Side-chain swaps in a nanobody modelled against the flagellar secretion chaperone FliS

The target was the flagellar secretion chaperone FliS from Pseudomonadota: MFGMMTNPRAAYETVEVNVRAEVAEPHQLILMLYEGALQSIAKALLQLESHDMGGMSQSLNRAIDIIAMGLKASLDYKSGADLAESLSALYDYMCERLQAANIKGDRASIQEVEALLRELHSAWAEIANDPAVVSKSRNAA

The starting nanobody, numbered sequentially along its chain, was: EVQLVESGGGVVQPGGSLRLSCVASRITSRLVLTAWYRQTPGNQRDWLATIATNVILRYADSVKGRFTVSRDNAKNTVYLQMNSLRPEDTALYYCRDEFRDYWGQGTLVTVSS

Predicted structure:
């Protein structure tokens, strides 16, 4: 169990990211949320490039939903208040940047959020692949 | 084993400035969520500031306007610029990787005339 994630399965189900979530371990659910957000952002960038502004808006709103309703909603303030507060602030920043980009068609703001999500995903993947973390997660089920 | 290394502490007069540095000693993993804390004898560590990659997230009210956190992306180094130092700022200063929960051993700042 990660200190910043209370109910990752419930948060994941709220945003309906992936059907394989039914069997995933808690740490895998968080990785799947990052991957889903990154997929929506990648789609938004392609749509912006092809001047599909309506599609871009839908894709950006999907990413915002995953970040706010999936990632932020899953934060566990009891087990890791400092980390949870820091991640909450970062997720709010990301959502604000994506909302602004939706209005202005601003590629740079979308790419900024993409980079932040990739760094967080990489850090989470590193932790999730730690044998101690994987073993503890299975024992906690 | 990953350790964070703080540096830049020293003795300075009231009103002076110091710049502290924080770098990971053994691993090239990027510092994603880095925070600065300080501790005086007999007290718990006080949070001061947090930066996520290149995004400044928060400052404690006690240091807002006097301290600035920043990151040099090329060096994967986080800094704490401390200005208008007061005797009350005398403490052991730590950086923390909040994501991985790693701490440095601290660098001492003494503000006295």
């Amino acid at each position: 169990m990660f200190g910043m994630m209370t109910n990752p399965r419930a948060a994941y189900e709220t945003v309906e990211v992936n059907v394989r979530a039914e069997v995933a371990e808690p740490h895998q659910l968080i990785l799947m949320l990052y991957e889903g957000a990154l997929q929506s952002i990648a789609k938004a960038l392609l749509q912006l490039e092809s001047h599909d502004m309506g599609g871009m808006s839908q894709s950006l709103n999907r990413a915002i939903d995953i970040i706010a309703m999936g990632l932020k909603a899953s934060l566990d303030y009891k087990s890791g208040a400092d980390l949870a507060e820091s991640l909450s602030a970062l997720y709010d920043y990301m959502c604000e940047r994506l909302q602004a980009a939706n209005i202005k068609g601003d590629r740079a703001s979308i790419q900024e959020v993409e980079a932040l999500l990739r760094e967080l995903h990489s850090a989470w993947a590193e932790i999730a692949n730690d044998p101690a973390v994987v073993s503890k997660s299975r024992n906690a089920a | 084993e990953v350790q964070l290394v703080e540096s830049g502490g020293g003795v300075v007069q009231p009103g002076g400035s110091l710049r502290l540095s924080c770098v990971a000693s053994r691993i090239t993993s990027r510092l994603v969520l880095t925070a600065w804390y300080r501790q005086t004898p007999g007290n718990q560590r006080d949070w001061l500031a947090t930066i996520a990659t290149n995004v400044i997230l928060r400052y404690a009210d006690s240091v807002k306007g006097r301290f600035t956190v920043s990151r040099d992306n090329a060096k994967n180094t986080v800094y704490l610029q401390m200005n208008s130092l007061r005797p009350e700022d005398t403490a052991l200063y730590y950086c923390r990787d909040e994501f991985r929960d790693y701490w440095g051993q601290g660098t001492l700042v003494t503000v006295s005339s």

All effects on binding were predictions, made by evaluating computer-generated structures, and nothing was measured.

Trial 1 introduced S29K and L33K into the binder's CDR1, where S29 had hydrogen-bonded to target E126 and L33 had rested against target S86 and L87. The variant underperformed the starting design in silico by a wide margin. No reliable pose emerged, possibly because a lysine at 33 was costly to bury beside a target leucine.

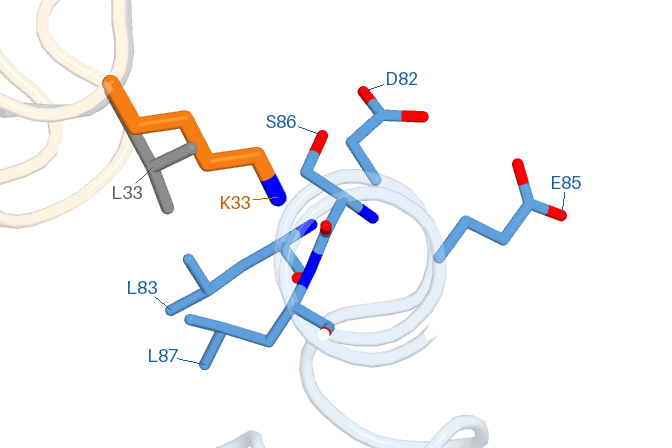
L33K is overlaid on the earlier pose near target D82, L83, S86 and L87, with the old side chain gray, the new one orange and target residues blue. In every panel, a dashed line is a polar contact in that particular model; some don't hold up in repeat predictions, and the text doesn't count them.

Trial 2 paired L33Y, at the same site, with L57M in CDR2, whose leucine had lain across target S86, A89 and L90. This pair underperformed heavily. Y33 hydrogen-bonded to target S86 and the backbone of D82 and L83, but the pose shifted and M57 had no stable partner. The ring may have been too large for the original arrangement.

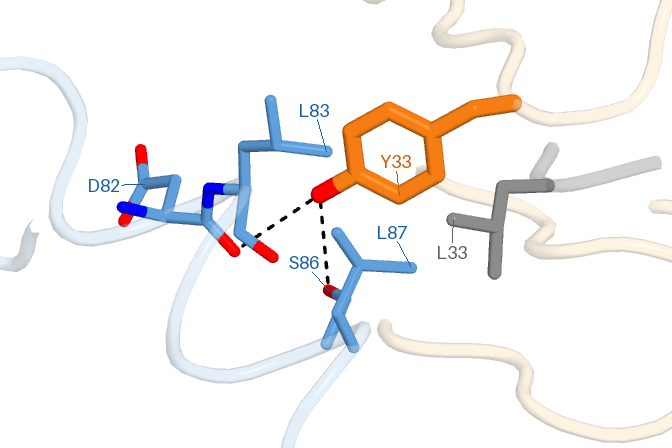
L33Y is shown with target D82, L83, S86 and L87.

Trial 3 made E98R and F99Q in CDR3. E98 had hydrogen-bonded to target S86, while F99 had touched target M4, L120, A123, W124 and I127. The result greatly underperformed the running best and could not be placed with confidence. A polar amide probably suited that hydrophobic patch poorly, although the charge reversal could also have contributed.

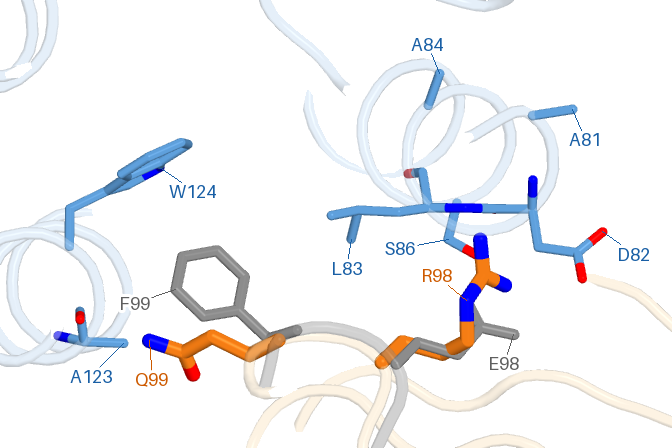
E98R and F99Q are overlaid on the earlier pose near target L83, S86, A123 and W124.

Trial 4 combined L33R, replacing the leucine beside target S86 and L87, with R100F, replacing an arginine salt-bridged to target E126. It underperformed severely, and its pose was uncertain. Adding charge at a largely nonpolar site while removing it opposite a glutamate plausibly created two mismatches.

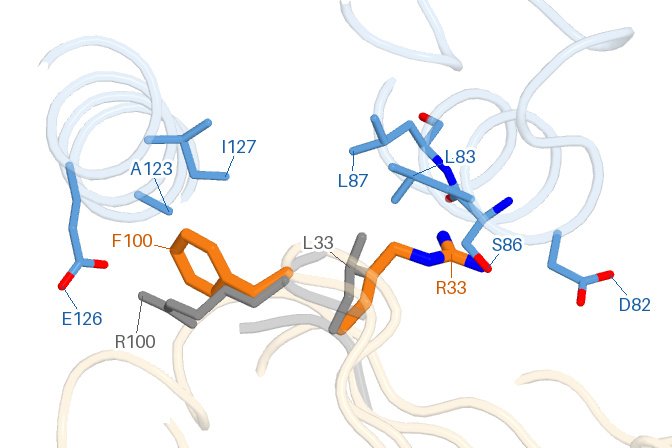
L33R and R100F are overlaid on the earlier pose near target S86, L87, E126 and I127.

In trial 5, L57Y replaced the leucine on target S86, A89 and L90, and R96Y replaced the CDR3 arginine paired with target D82. The design underperformed. Neither tyrosine kept a lasting contact, and binder R30 lost its salt bridge to target E119. The rings apparently reproduced neither the leucine's fit nor the arginine's attraction.

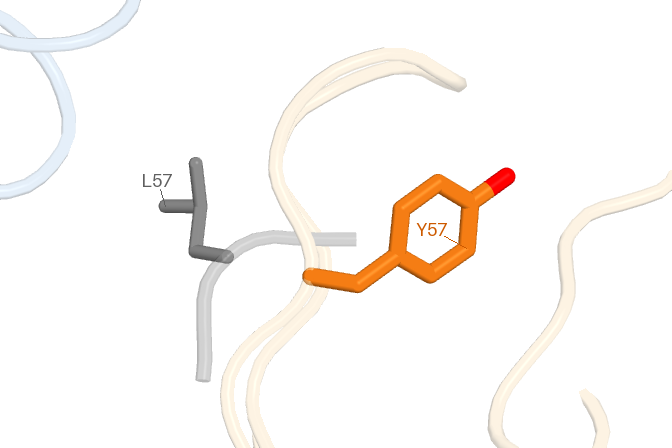
L57Y is shown with the old binder overlaid on the new pose and no target residue near enough to draw.

Trial 6 altered CDR2 with V55F and R58A. V55 had touched target Y93 and L116, and R58 had formed a salt bridge with target E85 and a hydrogen bond with S86. The variant underperformed by a large margin. F55 retained only Y93 and A58 engaged nothing, suggesting that a phenyl ring fitted less well than valine, though either swap could have been responsible.

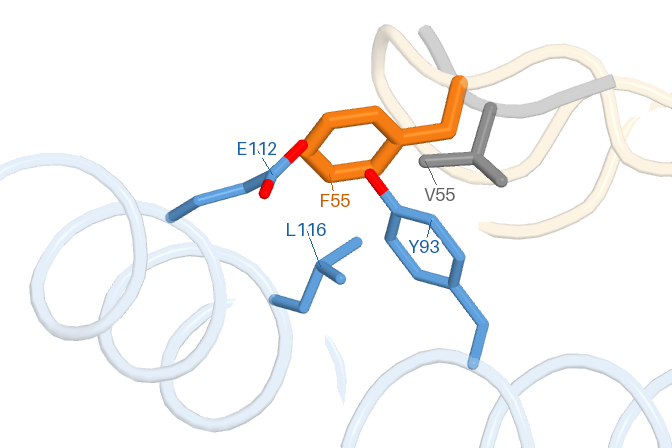
V55F is shown with target Y93, E112 and L116.

Trial 7 replaced two CDR2 threonines through T50Y and T53S. The first had grazed target S86, and the second had leaned on target L116. Substantial underperformance followed, with no dependable pose to interpret. Crowding by the tyrosine seemed a likelier cause than the loss of a methyl group at 53.

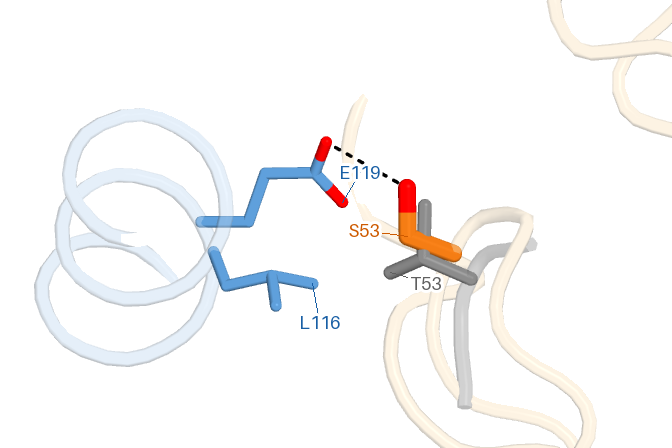
T53S is shown with target L116 and E119.

Trial 8 applied L57G and R58H to neighbours that together had contacted target E85, S86, A89 and L90. It strongly underperformed the running best, which was still the starting design. Neither new residue held the target, although binder I56 came to lie against target A89 and L90. That contact presumably did not make up for those lost.

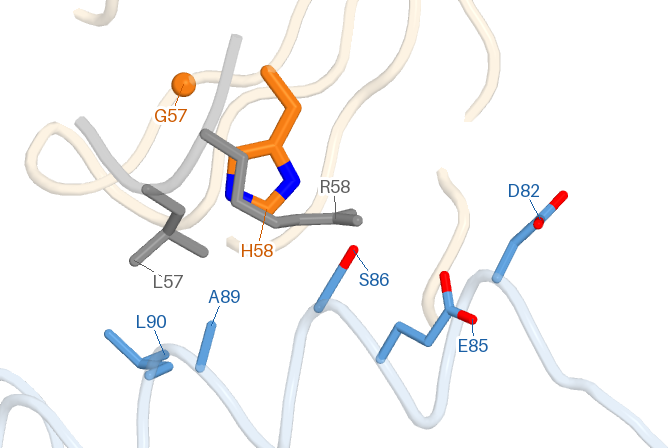
L57G and R58H are shown with target E85, S86, A89 and L90.

Trial 9 joined L33I, at the site beside target S86 and L87, with F99L, where the ring had spanned the hydrophobic patch around target W124. This design outperformed the start in silico and became the running best, carrying both swaps forward. I33 kept target L87, while L99 kept W124 and reached L83. Binder Y37 and R58 lost hydrogen bonds to target D82 and S86, respectively. A better fit of nonpolar shapes may have outweighed those losses, but neither swap could be credited alone.

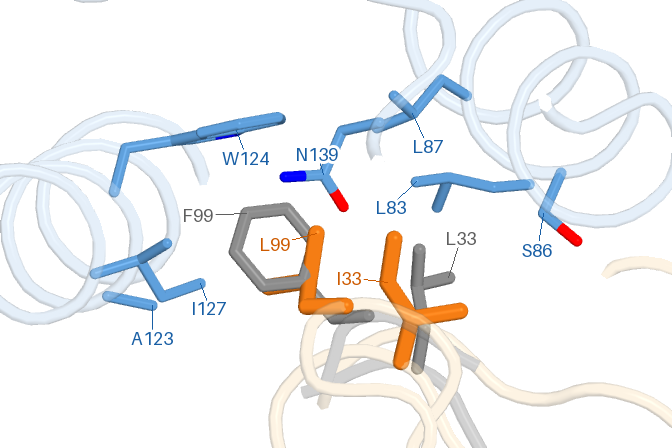
L33I and F99L are shown with target L83, S86, L87, A123, W124 and I127.

Trial 10 added S29G and A52Q. S29 now only brushed target E126, while A52 in CDR2 sat against target L90. The pair underperformed the new running best. Q52 hydrogen-bonded to the backbone of target S86, but the binder moved, losing its R30 salt bridge to target E119 and its V32 contact with target L120. Glutamine may have needed more room than the site allowed.

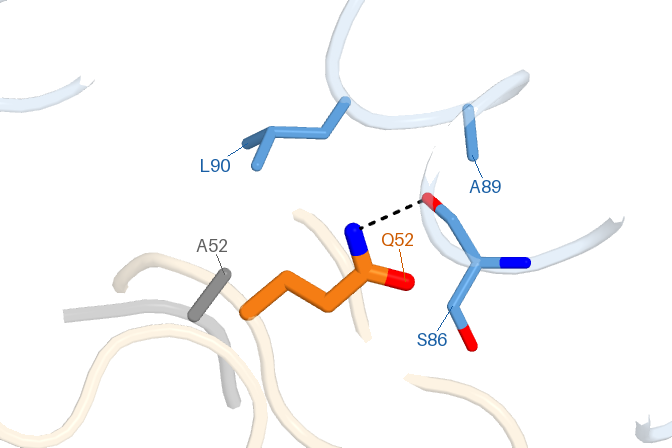
A52Q is shown with target S86, A89 and L90.

Trial 11 made T53G and R58K, where T53 had contacted target L116 and E119 and R58 had paired with target E85. The variant outperformed the running best, and both swaps were kept. G53 only skimmed the threonine's former partners, and K58 made no persistent contact, so the contacts did not explain the gain. The result did suggest that the E85 salt bridge was dispensable, and that its loss alone was unlikely to account for trials 6 and 8.

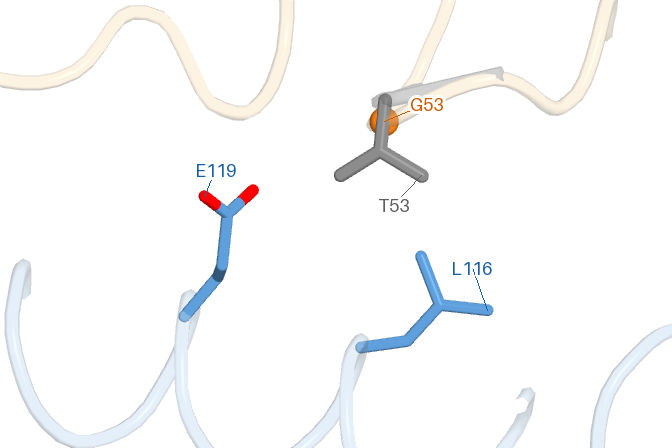
T53G is shown with target L116 and E119.

Trial 12 coupled T28I, at a CDR1 residue marginally touching target E126, with I33L, which restored the original residue against target L87. Together they underperformed. I28 stayed peripheral and L33 regained target S86, but binder L99 lost target L83. This hinted that isoleucine at 33 helped L99 settle against the target.

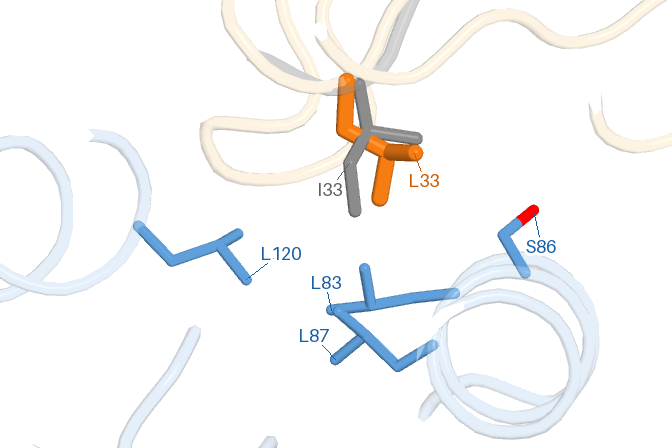
I33L is shown with target L83, S86, L87 and L120.

In trial 13, T50Q replaced the threonine just within reach of target S86, and D101W replaced a CDR3 aspartate with no regular partner. The design underperformed badly. Q50 hydrogen-bonded to S86 and W101 remained unengaged, while the pose shifted, drawing binder V55 off target L116 and binder L57 off target S86 and A89. As in trial 7, added bulk at 50 may have displaced the binder.

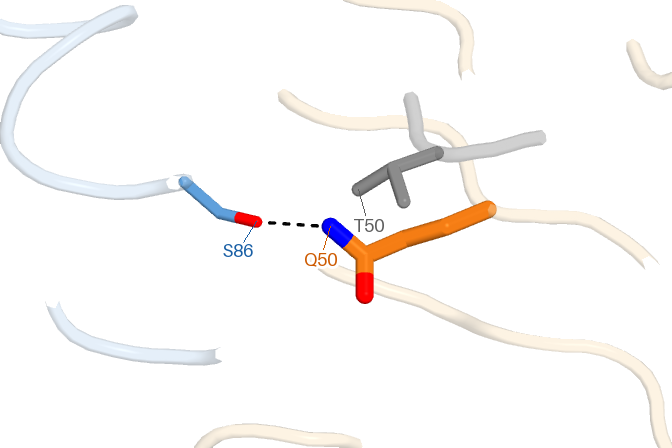
T50Q is shown with target S86.

Trial 14 introduced V55S and L99P, replacing the valine on target Y93 and L116 and the leucine on target L83 and W124. Here the underperformance was large. Both new residues made only glancing contacts in an altered pose. Two hydrophobic anchors had probably been weakened at once, and proline may also have distorted CDR3.

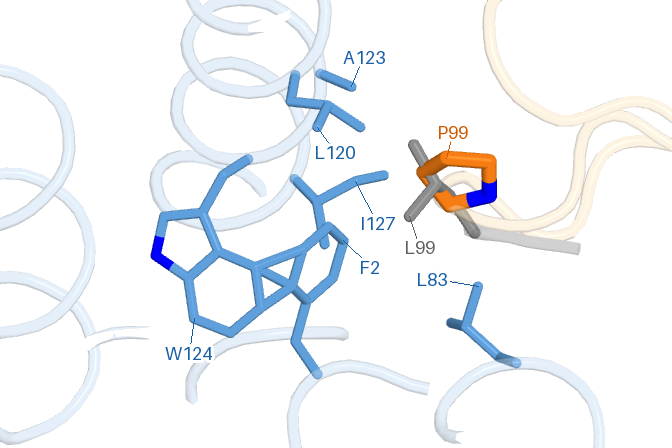
L99P is shown with target L83, L120, A123, W124 and I127.

Trial 15 revisited T28I, at the fringe of target E126, alongside E98L, which replaced the glutamate hydrogen-bonded to target S86. The variant roughly matched the running best and was not adopted. I28 again scarcely met the target, whereas L98 lay against target D82 and L83 and binder Y37 recovered its hydrogen bond to D82. These gains may have balanced the lost bond. The tie also pointed tentatively to I33L as the liability in trial 12.

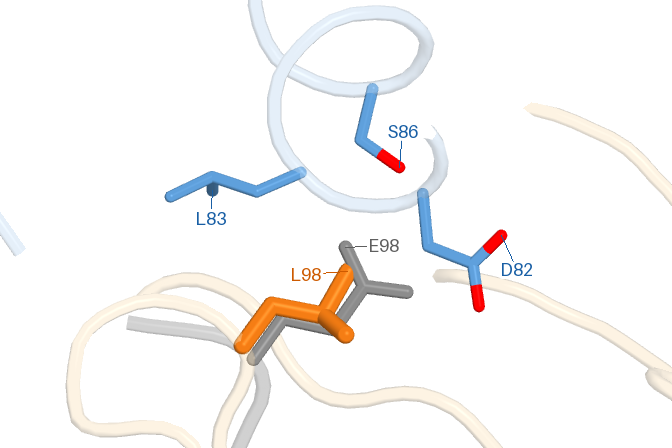
E98L is shown with target D82, L83 and S86.

The best design overall came from trial 11, carried L33I, T53G, R58K and F99L, and far outperformed the start in silico: EVQLVESGGGVVQPGGSLRLSCVASRITSRLVITAWYRQTPGNQRDWLATIAGNVILKYADSVKGRFTVSRDNAKNTVYLQMNSLRPEDTALYYCRDELRDYWGQGTLVTVSS

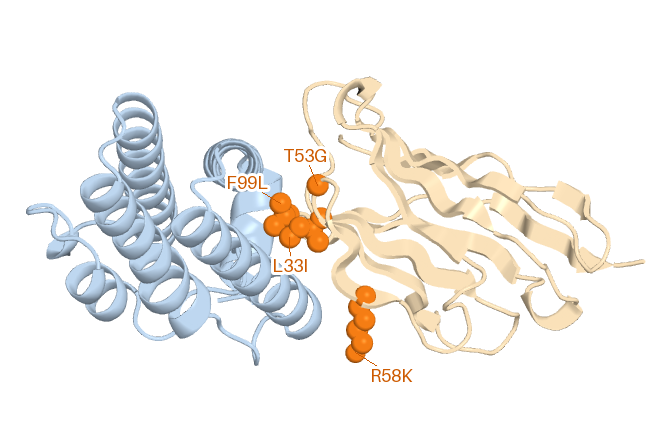
The final complex is shown with FliS pale blue, the binder pale orange and the side chains that differ from the start as orange spheres.

The predictions favored a binder that met the FliS helices with modestly sized aliphatic side chains. In the confidently modelled final interface, binder I33 lay on target L87, L99 on L83 and W124, V32 on E119 and L120, A52 on L90, V55 on Y93 and L116, and L57 on S86, A89 and L90. Around this core, arginines met the target's acidic residues: binder R30 and R71 paired with E119, R96 with D82, and R100 with E126. Binder S29 and E98 added hydrogen bonds to target E126 and S86, although leucine appeared tolerable at 98. Positions 53 and 58 needed no firm contact.

Because swaps came in pairs, preferences at single positions remained inferences. Within that limit, the predictions favored keeping 50 and 52 small, and avoiding charged or aromatic residues at 33, aromatic rings or reduced side chains at 55 and 57, methionine at 57, glutamine or proline at 99, and loss of the arginines at 96 and 100. They also favored preserving the existing fit over gaining a hydrogen bond in a shifted pose.